# Designing a minibinder against the putative acetyltransferase YsnE

The binder covers a largely helical surface of YsnE, a putative N-acetyltransferase from Alphaproteobacteria. The patch runs from a pair of arginines, past small serine and alanine side chains, into a loop bearing a glutamate, and includes an aspartate from another helix.

Target sequence: MADSQHQISPEGASVPVSGIQISPASPAEPEAAAMIRRHLSQMAAQSPEDSCHALDGSGLEEPGVQFFLARRDGQAVAMGALKSLGGGARELKSMHTLAEARGSGAGRAMLDFLLALARREDATGIYLETGSTDDYLPSRRLYESFGFVQCGPFADYGEDPWSVFMHLDLRAAA

Starting binder, 81 residues: NSELDRELTEEDIRRYRERLVRTIEKQGKGVDPEDVRRLIEEKLEIYDERVEELKTLREFKEFFVDLLERAFEFIEELRRR

Structure prediction before any mutation:
């Protein structure tokens, strides 16, 4: 009983230390559909329509797209997705945290989860496109904190003054 | 200097009015065009009335997001018919 003075970390230290549980979800579930709708509406307010690349529910149901919800106490508070690009590369899509859950770590937890998933699946890297304006500054700072660096357009994207492209090279761990 | 704290301009109002229409049209693909037209007319009426009361880009974007979210919700209802 030499460790009775120290709380054993396994009981409270699992994946849900922040109380966030992340699992695959159907974009058609009511909670997912509502969050996708809010995300699309917010993107349309923040970017010109020709520069808004957010996927709707049908886009998130396409083959090669993995969609997830983060839940706290059974309620969806964030979402995120990975889309296959070919050649082992992935695109980070549909990252959204509800306003009432910002600052809770839900967005960071989702990004951690998706990066771990990509590594487990032997992805070569993760790309993303986000907005260049101040509306998107918190997102860009989050991605930078995970080691994403700015890059040129990828896949079918072109240069766009309203867009910033970023990349995390997962091959460096080899 | 957050751009969101700047004063709402007439150019903002005009550009976002066009964006409202095009965004609803894009989201309404596959829905009865007459229903989409009526939805656009309804949302434009709300838009034109409310923007007279808004002063900053922040206030305007909060309103615009809500207006779009209500429109998208209605489109989803139309698809279930």
């Amino acid at each position: 009983m030499a460790d009775s003075q120290h709380q054993i970390s396994p009981e409270g230290a699992s994946v849900p230390v922040s109380g966030i549980q992340i699992s695959p979800a159907s974009p058609a579930e009511p909670e997912a559909a509502a969050m996708i709708r809010r995300h699309l509406s917010q993107m349309a307010a923040q970017s010109p329509e020709d520069s808004c690349h957010a996927l709707d529910g049908s886009g998130l149901e396409e083959p090669g797209v993995q969609f997830f919800l983060a839940r706290r106490d059974g309620q969806a508070v964030a979402m995120g997705a990975l889309k296959s690009l070919g050649g082992g590369a992935r695109e980070l899509k549909s990252m959204h945290t509800l306003a009432e859950a910002r600052g809770s770590g839900a967005g960071r937890a989702m990004l951690d989860f998706l990066l771990a998933l990509a590594r487990r699946e032997d992805a070569t890297g993760i790309y993303l496109e986000t907005g260049s304006t101040d509306d998107y500054l918190p997102s860009r700072r989050l991605y930078e904190s995970f080691g994403f660096v700015q890059c040129g357009p990828f896949a079918d994207y072109g240069e766009d003054p309203w867009s910033v492209f970023m990349h995390l090279d997962l091959r460096a761990a080899a | 200097n957050s751009e969101l704290d700047r004063e709402l301009t007439e150019e903002d109002i005009r550009r976002y009015r066009e964006r409202l229409v095009r965004t609803i049209e894009k989201q309404g693909k596959g829905v009865d065009p007459e229903d989409v037209r009526r939805l656009i007319e309804e949302k434009l009426e709300i838009y034109d009335e409310r923007v007279e009361e808004l002063k900053t880009l922040r206030e305007f974007k909060e309103f615009f997001v809500d207006l779009l979210e209500r429109a998208f919700e209605f489109i989803e209802e139309l698809r279930r018919r």

Binder helix 3 lay along target residues R37 to A45 and reached target D135, while helix 1 met the stretch from target A44 to E49. All structures and changes in binding described here were computed, not measured. Each mutant was compared with the parent, meaning the best design up to that point, and mutated residues always belong to the binder.

## 1. Y16→V and E76→W

In helix 1, Y16 rested on target A45 and hydrogen-bonded to its backbone. In helix 3, E76 formed a salt bridge with target R37. The mutant ranked far lower than the starting design, and no reliable binding arrangement emerged. Valine may have been too short to reach the alanine, and tryptophan removed a countercharge for the arginine.

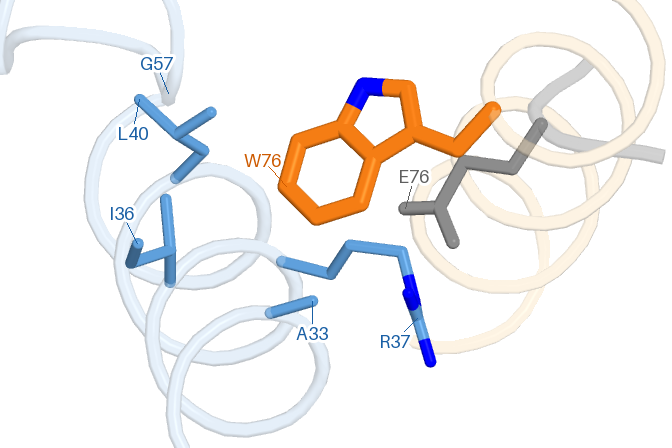
E76→W near target A33, R37 and L40, with the old side chain in gray, the new one in orange and target residues in blue. Here and below, any dashes link polar atoms that lie close in one sampled model; the discussion ignores those that don't recur across predictions.

## 2. S2→P and E73→K

S2, in the N-terminal loop, had no lasting target contact, whereas E73 in helix 3 lay against target R37. The modelled interaction got stronger, and this mutant became the parent.

P2 stayed off the target, and K73 still packed against the arginine despite their like charges. Hydrogen bonds appeared from binder N1 to target D135 and from binder Q27 to target D56. Proline may have steadied the terminus, but the local contacts did not explain the gain.

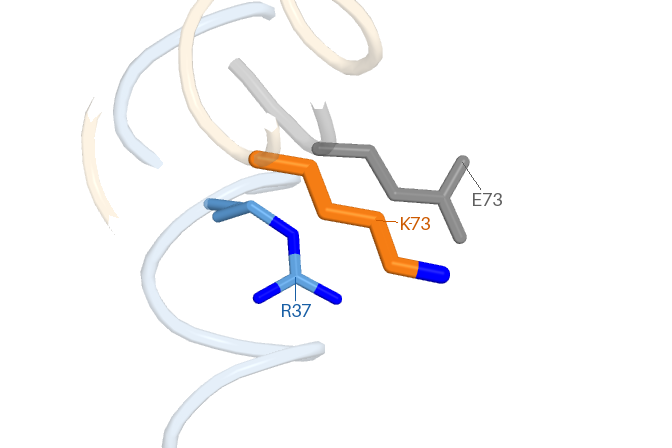
E73→K beside target R37.

## 3. K26→F and K61→F

K26 in helix 1 hydrogen-bonded to the backbone of target E49 and C52, and K61 in helix 3 paired with target D135. Replacing both was predicted to be severely damaging, and the model could not place the binder with confidence. Phenylalanine offers neither a charge nor a side-chain hydrogen-bond donor, so it probably suited these polar partners poorly.

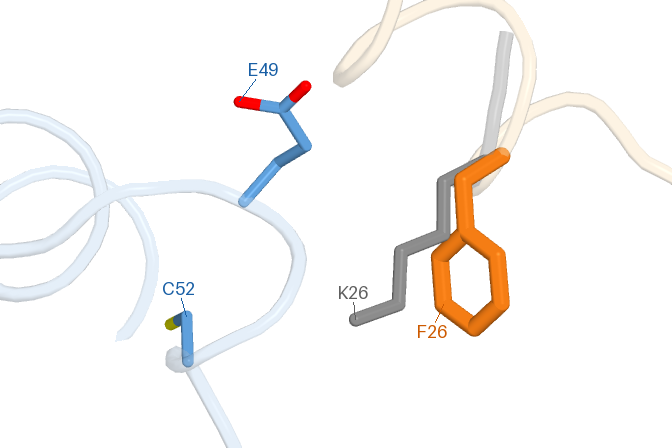
K26→F near target E49 and C52, with the mutant superimposed on the parent's pose.

## 4. Y16→L, K61→Y and E69→H

Y16 touched target A45, and K61 was salt-bridged to target D135. E69, midway along helix 3, lay against target R37 and R38 and formed a salt bridge with the latter. This mutant came out far behind in the prediction, with no dependable pose. Giving up charge pairing on both the acidic and basic parts of the patch was a plausible cause, though the shorter leucine may have contributed.

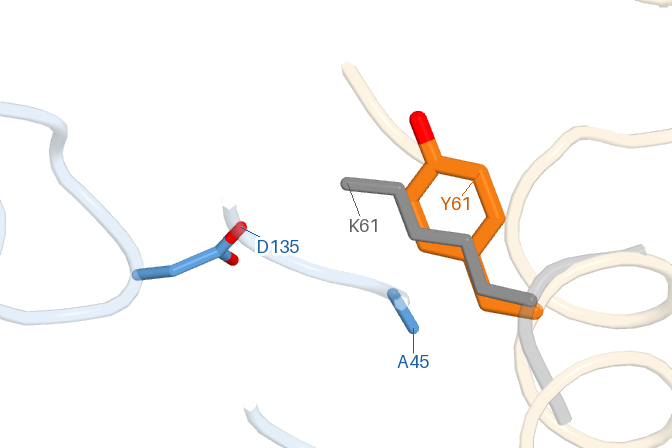
K61→Y near target A45 and D135, overlaid on the parent's pose.

## 5. R19→H, F72→Y and K73→R

R19 in helix 1 hydrogen-bonded to the backbone of target A44 and S47 and leaned on P48. F72 in helix 3 covered target R37, L40 and S41, and K73 adjoined the same arginine. The modelled interaction became much weaker.

Y72 and R73 kept their predecessors' partners. H19 retained the bond to target A44 and touched E49, but lost S47 and P48. Histidine probably could not span the backbone as arginine had, although the other mutations could share the blame.

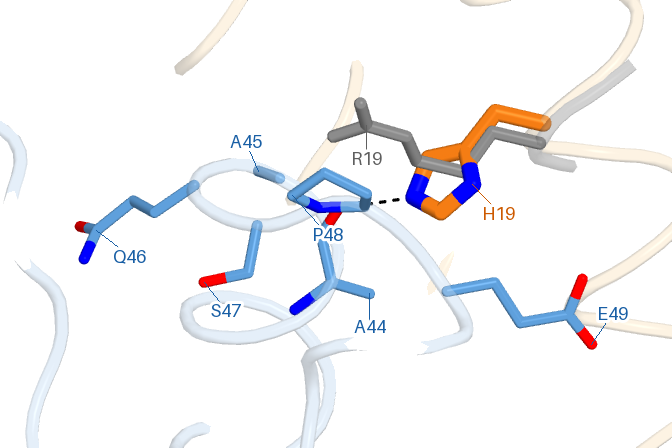
R19→H beside target residues A44 to E49.

## 6. K26→R and F64→S

K26 bonded to the target loop's backbone, while F64 in helix 3 sat on target A45. The pair ranked far below the parent and gave no convincing complex. Since arginine preserves charge and hydrogen-bond donors, the likelier culprit was serine, which removed a broad nonpolar cover from the alanine.

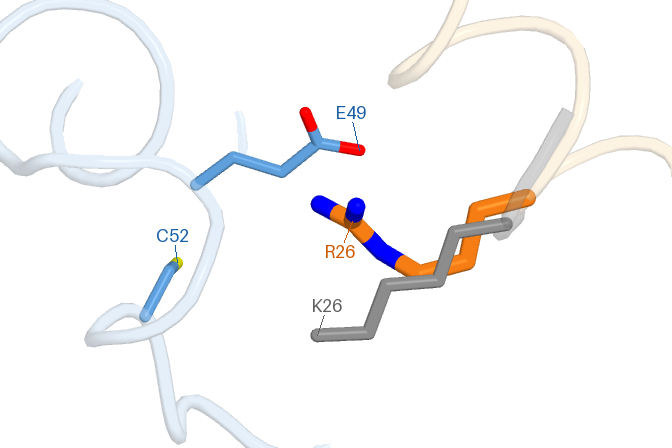
K26→R near target E49 and C52.

## 7. R19→N, R22→Q and V65→F

R19 held the backbone of target A44 and S47, and R22, a turn along helix 1, was salt-bridged to target E49. V65 in helix 3 fitted against target S41 and Q42. The prediction put this mutant far behind and left its placement uncertain. The shorter, neutral amides probably weakened the hold on the loop, and phenylalanine may have crowded the target helix.

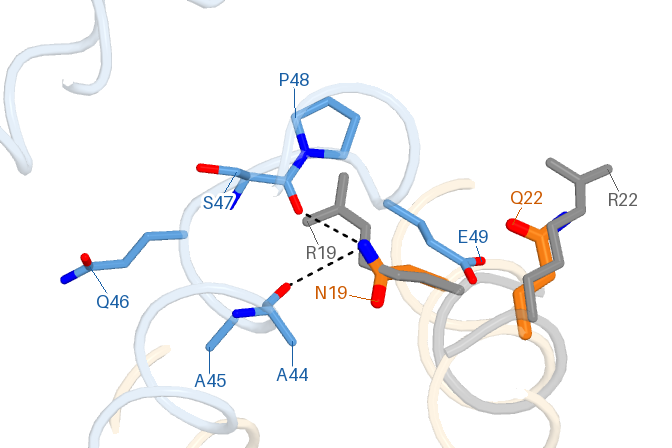
R19→N and R22→Q facing target residues A44 to E49.

## 8. R19→Y and Q27→K

Both positions lie in helix 1, where R19 bonded to the backbone of target A44 and S47, and Q27 to target D56. The combination was predicted to be highly damaging, and no trustworthy pose was found. Lysine could in principle pair with an aspartate, so suspicion fell on tyrosine, whose single hydroxyl cannot reproduce arginine's array of donors.

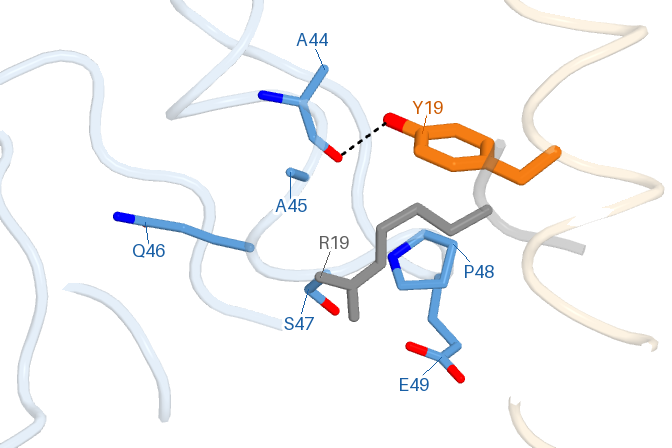
R19→Y near target A44, S47 and E49.

## 9. Y16→F and F72→L

Y16 both packed against target A45 and hydrogen-bonded to its backbone, while F72 spread across target R37, L40 and S41. The mutant came out ahead in the prediction, and both mutations were carried forward.

F16 kept the packing without the hydrogen bond, and L72 touched only target R37 and L40. Binder R19 now lay against target A44 and E49, and binder K61 bonded to the backbone of target A45, while binder K26 lost its bonds to the loop. The smaller side chains may have let the helices settle differently, but neither was tested alone.

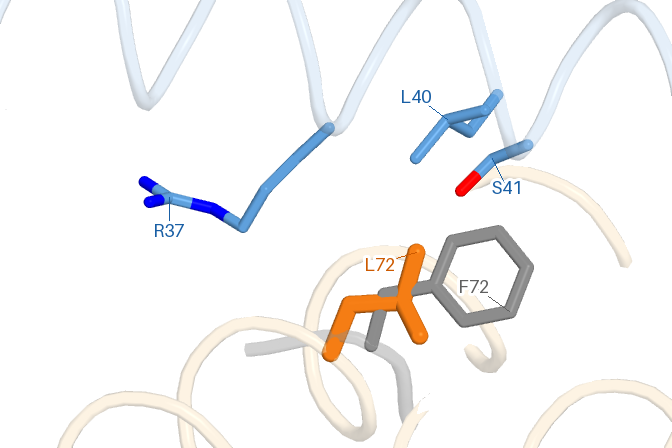
F72→L against target R37, L40 and S41.

## 10. R19→Y, K61→M and K73→W

In the new parent, R19 still bonded to the backbone of target A44 and S47, K61 bonded to that of A45, and K73 lay against target R37. The mutant ranked much lower and lacked a credible pose. Methionine cannot donate lysine's hydrogen bond, and tryptophan added bulk. As in mutant 8, losing the arginine at position 19 was also a likely cost.

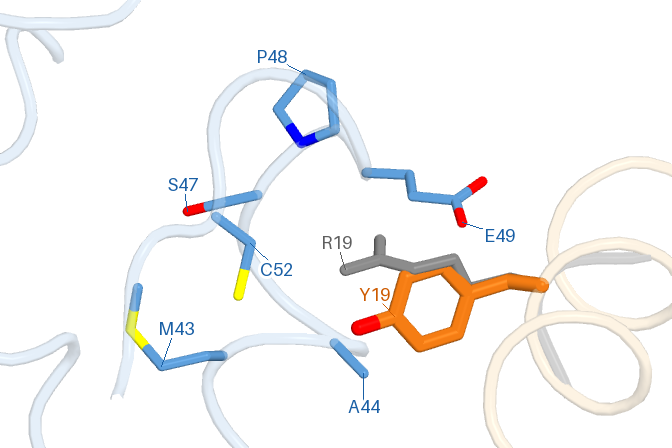
R19→Y near target A44, S47 and E49, superimposed on the parent's pose.

## 11. T23→V and F60→L

T23 in helix 1 only grazed target A44, and F60 in helix 3 had no persistent target contact. The mutations were predicted to be tolerated, ranking about level with the parent, which was retained.

V23 and L60 remained just as peripheral, which probably explained the indifference. Binder R19 lost its packing on target A44 and E49, and binder K61 its bond to target A45, suggesting that these particular contacts were dispensable.

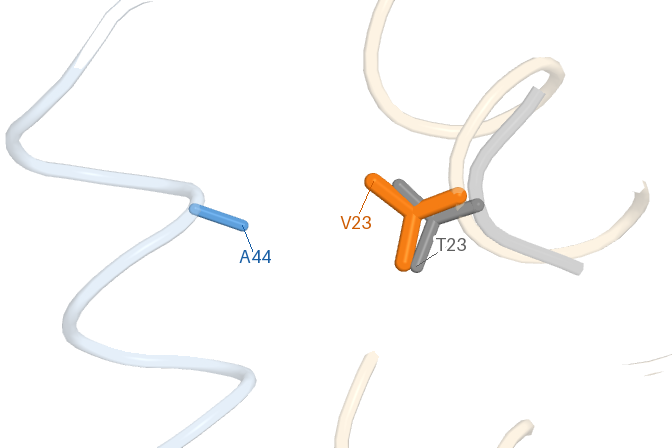
T23→V beside target A44.

## 12. L4→D, E25→A and E76→D

Neither L4 in the N-terminal loop nor E25 in helix 1 touched the target steadily. E76 both packed and paired with target R37. With these mutations the modelled interaction grew stronger, and all three entered the parent.

D76 kept the salt bridge without the packing, and binder K73 no longer held its charge close to target R37. Binder K61 exchanged its hydrogen bond to target A45 for packing. A25 made no contact, and D4 sat near the like-charged target D135. Reduced repulsion around the arginine may have helped, as may alanine's preference for helices, but no mutation could be credited individually.

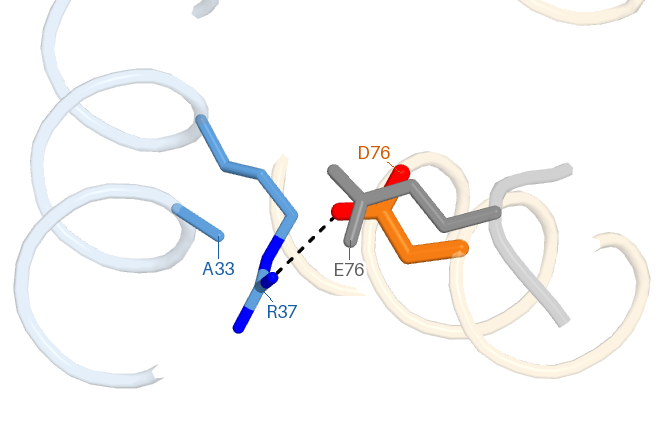
E76→D near target A33 and R37.

## 13. L68→F and E69→K

These neighbours in helix 3 both met target S41, L68 by packing and E69 through a backbone hydrogen bond. E69 was also salt-bridged to target R38. The mutant fell far behind in the prediction, with no well-defined complex. Lysine would bring positive charge up to target R37 and R38, probably turning attraction into repulsion, and the larger ring may have added crowding.

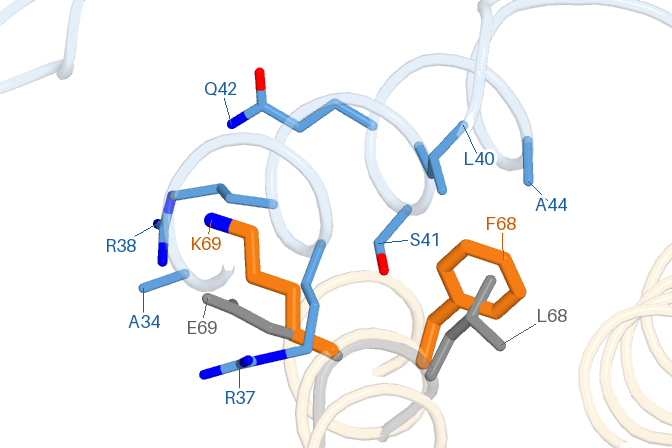
L68→F and E69→K near target R37, R38 and S41, overlaid on the parent's pose.

## 14. F64→V and L72→W

F64 covered target A44 and A45, and L72 lay on target R37 and L40. The modelled interaction weakened sharply.

W72 kept the same partners, but V64 scarcely reached target A45. In helix 1, F16 lost its packing on target A45 and R22 its packing on target E49. As with serine in mutant 6, a small residue at position 64 probably left the alanines poorly covered, though tryptophan may also have shifted the binder.

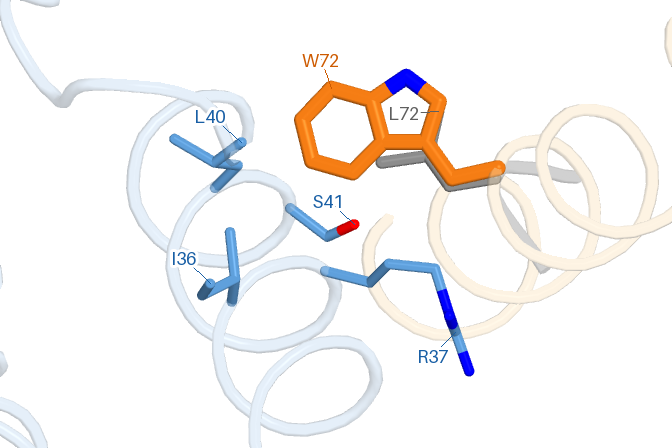
L72→W near target R37, L40 and S41.

## 15. E69→K and D76→E

E69 was salt-bridged to target R38, and D76 to target R37. This pair was predicted to be very damaging, and the binder's position became uncertain. Glutamate at position 76 had paired with the arginine in earlier parents, so the charge reversal at 69, shared with mutant 13, was the probable cause.

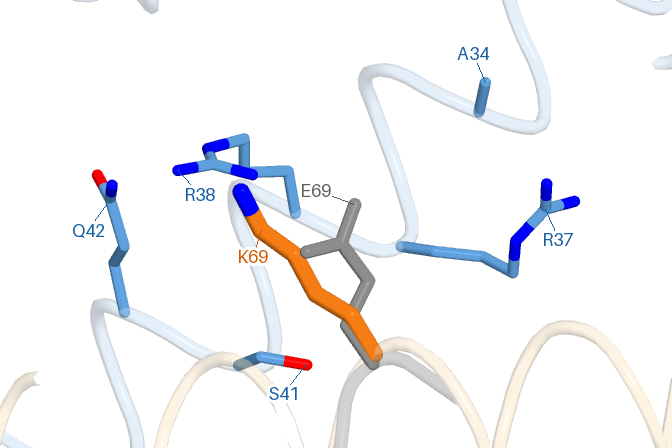
E69→K near target R37, R38 and S41, superimposed on the parent's pose.

## 16. N1→Q, R22→K and L72→I

The terminal N1 lay against target D134 and D135, hydrogen-bonding to the latter. R22 paired with target E49, and L72 touched target R37 and L40. The mutant ranked lower, so the parent stood.

K22 preserved the salt bridge, but Q1 only brushed the aspartates, I72 lost target L40, and binder K61 no longer packed on target A45. Even these conservative mutations apparently loosened the fit through small differences in length and branching.

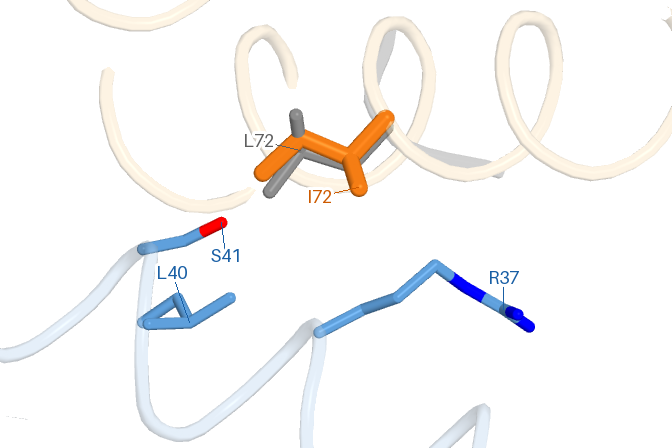
L72→I beside target R37, L40 and S41.

## What the predictions favor on this surface

The best design was mutant 12, which ranked far higher than the start and had a confidently predicted interface. It carried S2→P, L4→D, Y16→F, E25→A, F72→L, E73→K and E76→D.

Final binder: NPEDDRELTEEDIRRFRERLVRTIAKQGKGVDPEDVRRLIEEKLEIYDERVEELKTLREFKEFFVDLLERALKFIDELRRR

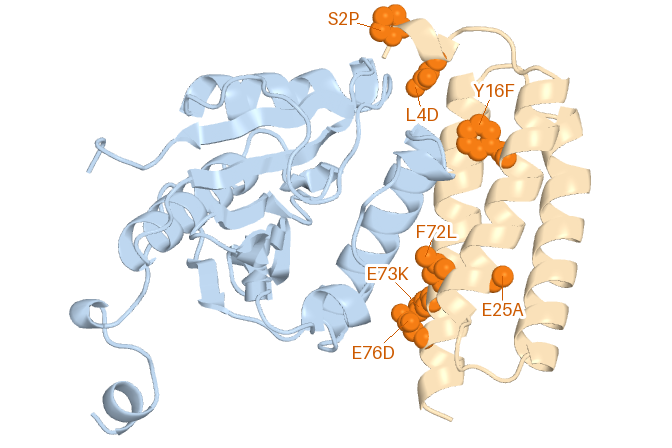
The final complex, with the target in pale blue, the binder in pale orange and side chains that differ from the start as orange spheres.

Because mutations always came in groups, preferences at single positions remain inferences. The predictions favored acidic binder residues opposite the target's arginines, with E69 facing R38 and D76 facing R37, although lysine was accommodated at binder position 73. Opposite the target's loop and acidic residues, they favored long, basic side chains: R19 for the backbone of A44 and S47, R22 for E49, and K61 for D135. Binder N1 added a hydrogen bond to that same aspartate.

Between these charged regions, the preferred design covered target A44 and A45 with the aromatic rings of F16 and F64. It set the medium-sized aliphatic V65, L68 and L72 along the target helix, with leucine at 72 reaching target L40 where isoleucine did not.

The changes to avoid, judging by the predictions, were reversing the charge at 69, replacing R19, removing the charge at 61, and trading the rings at 16 or 64 for smaller side chains. Added bulk along the contact face of helix 3 appeared only in mutants that ranked far lower.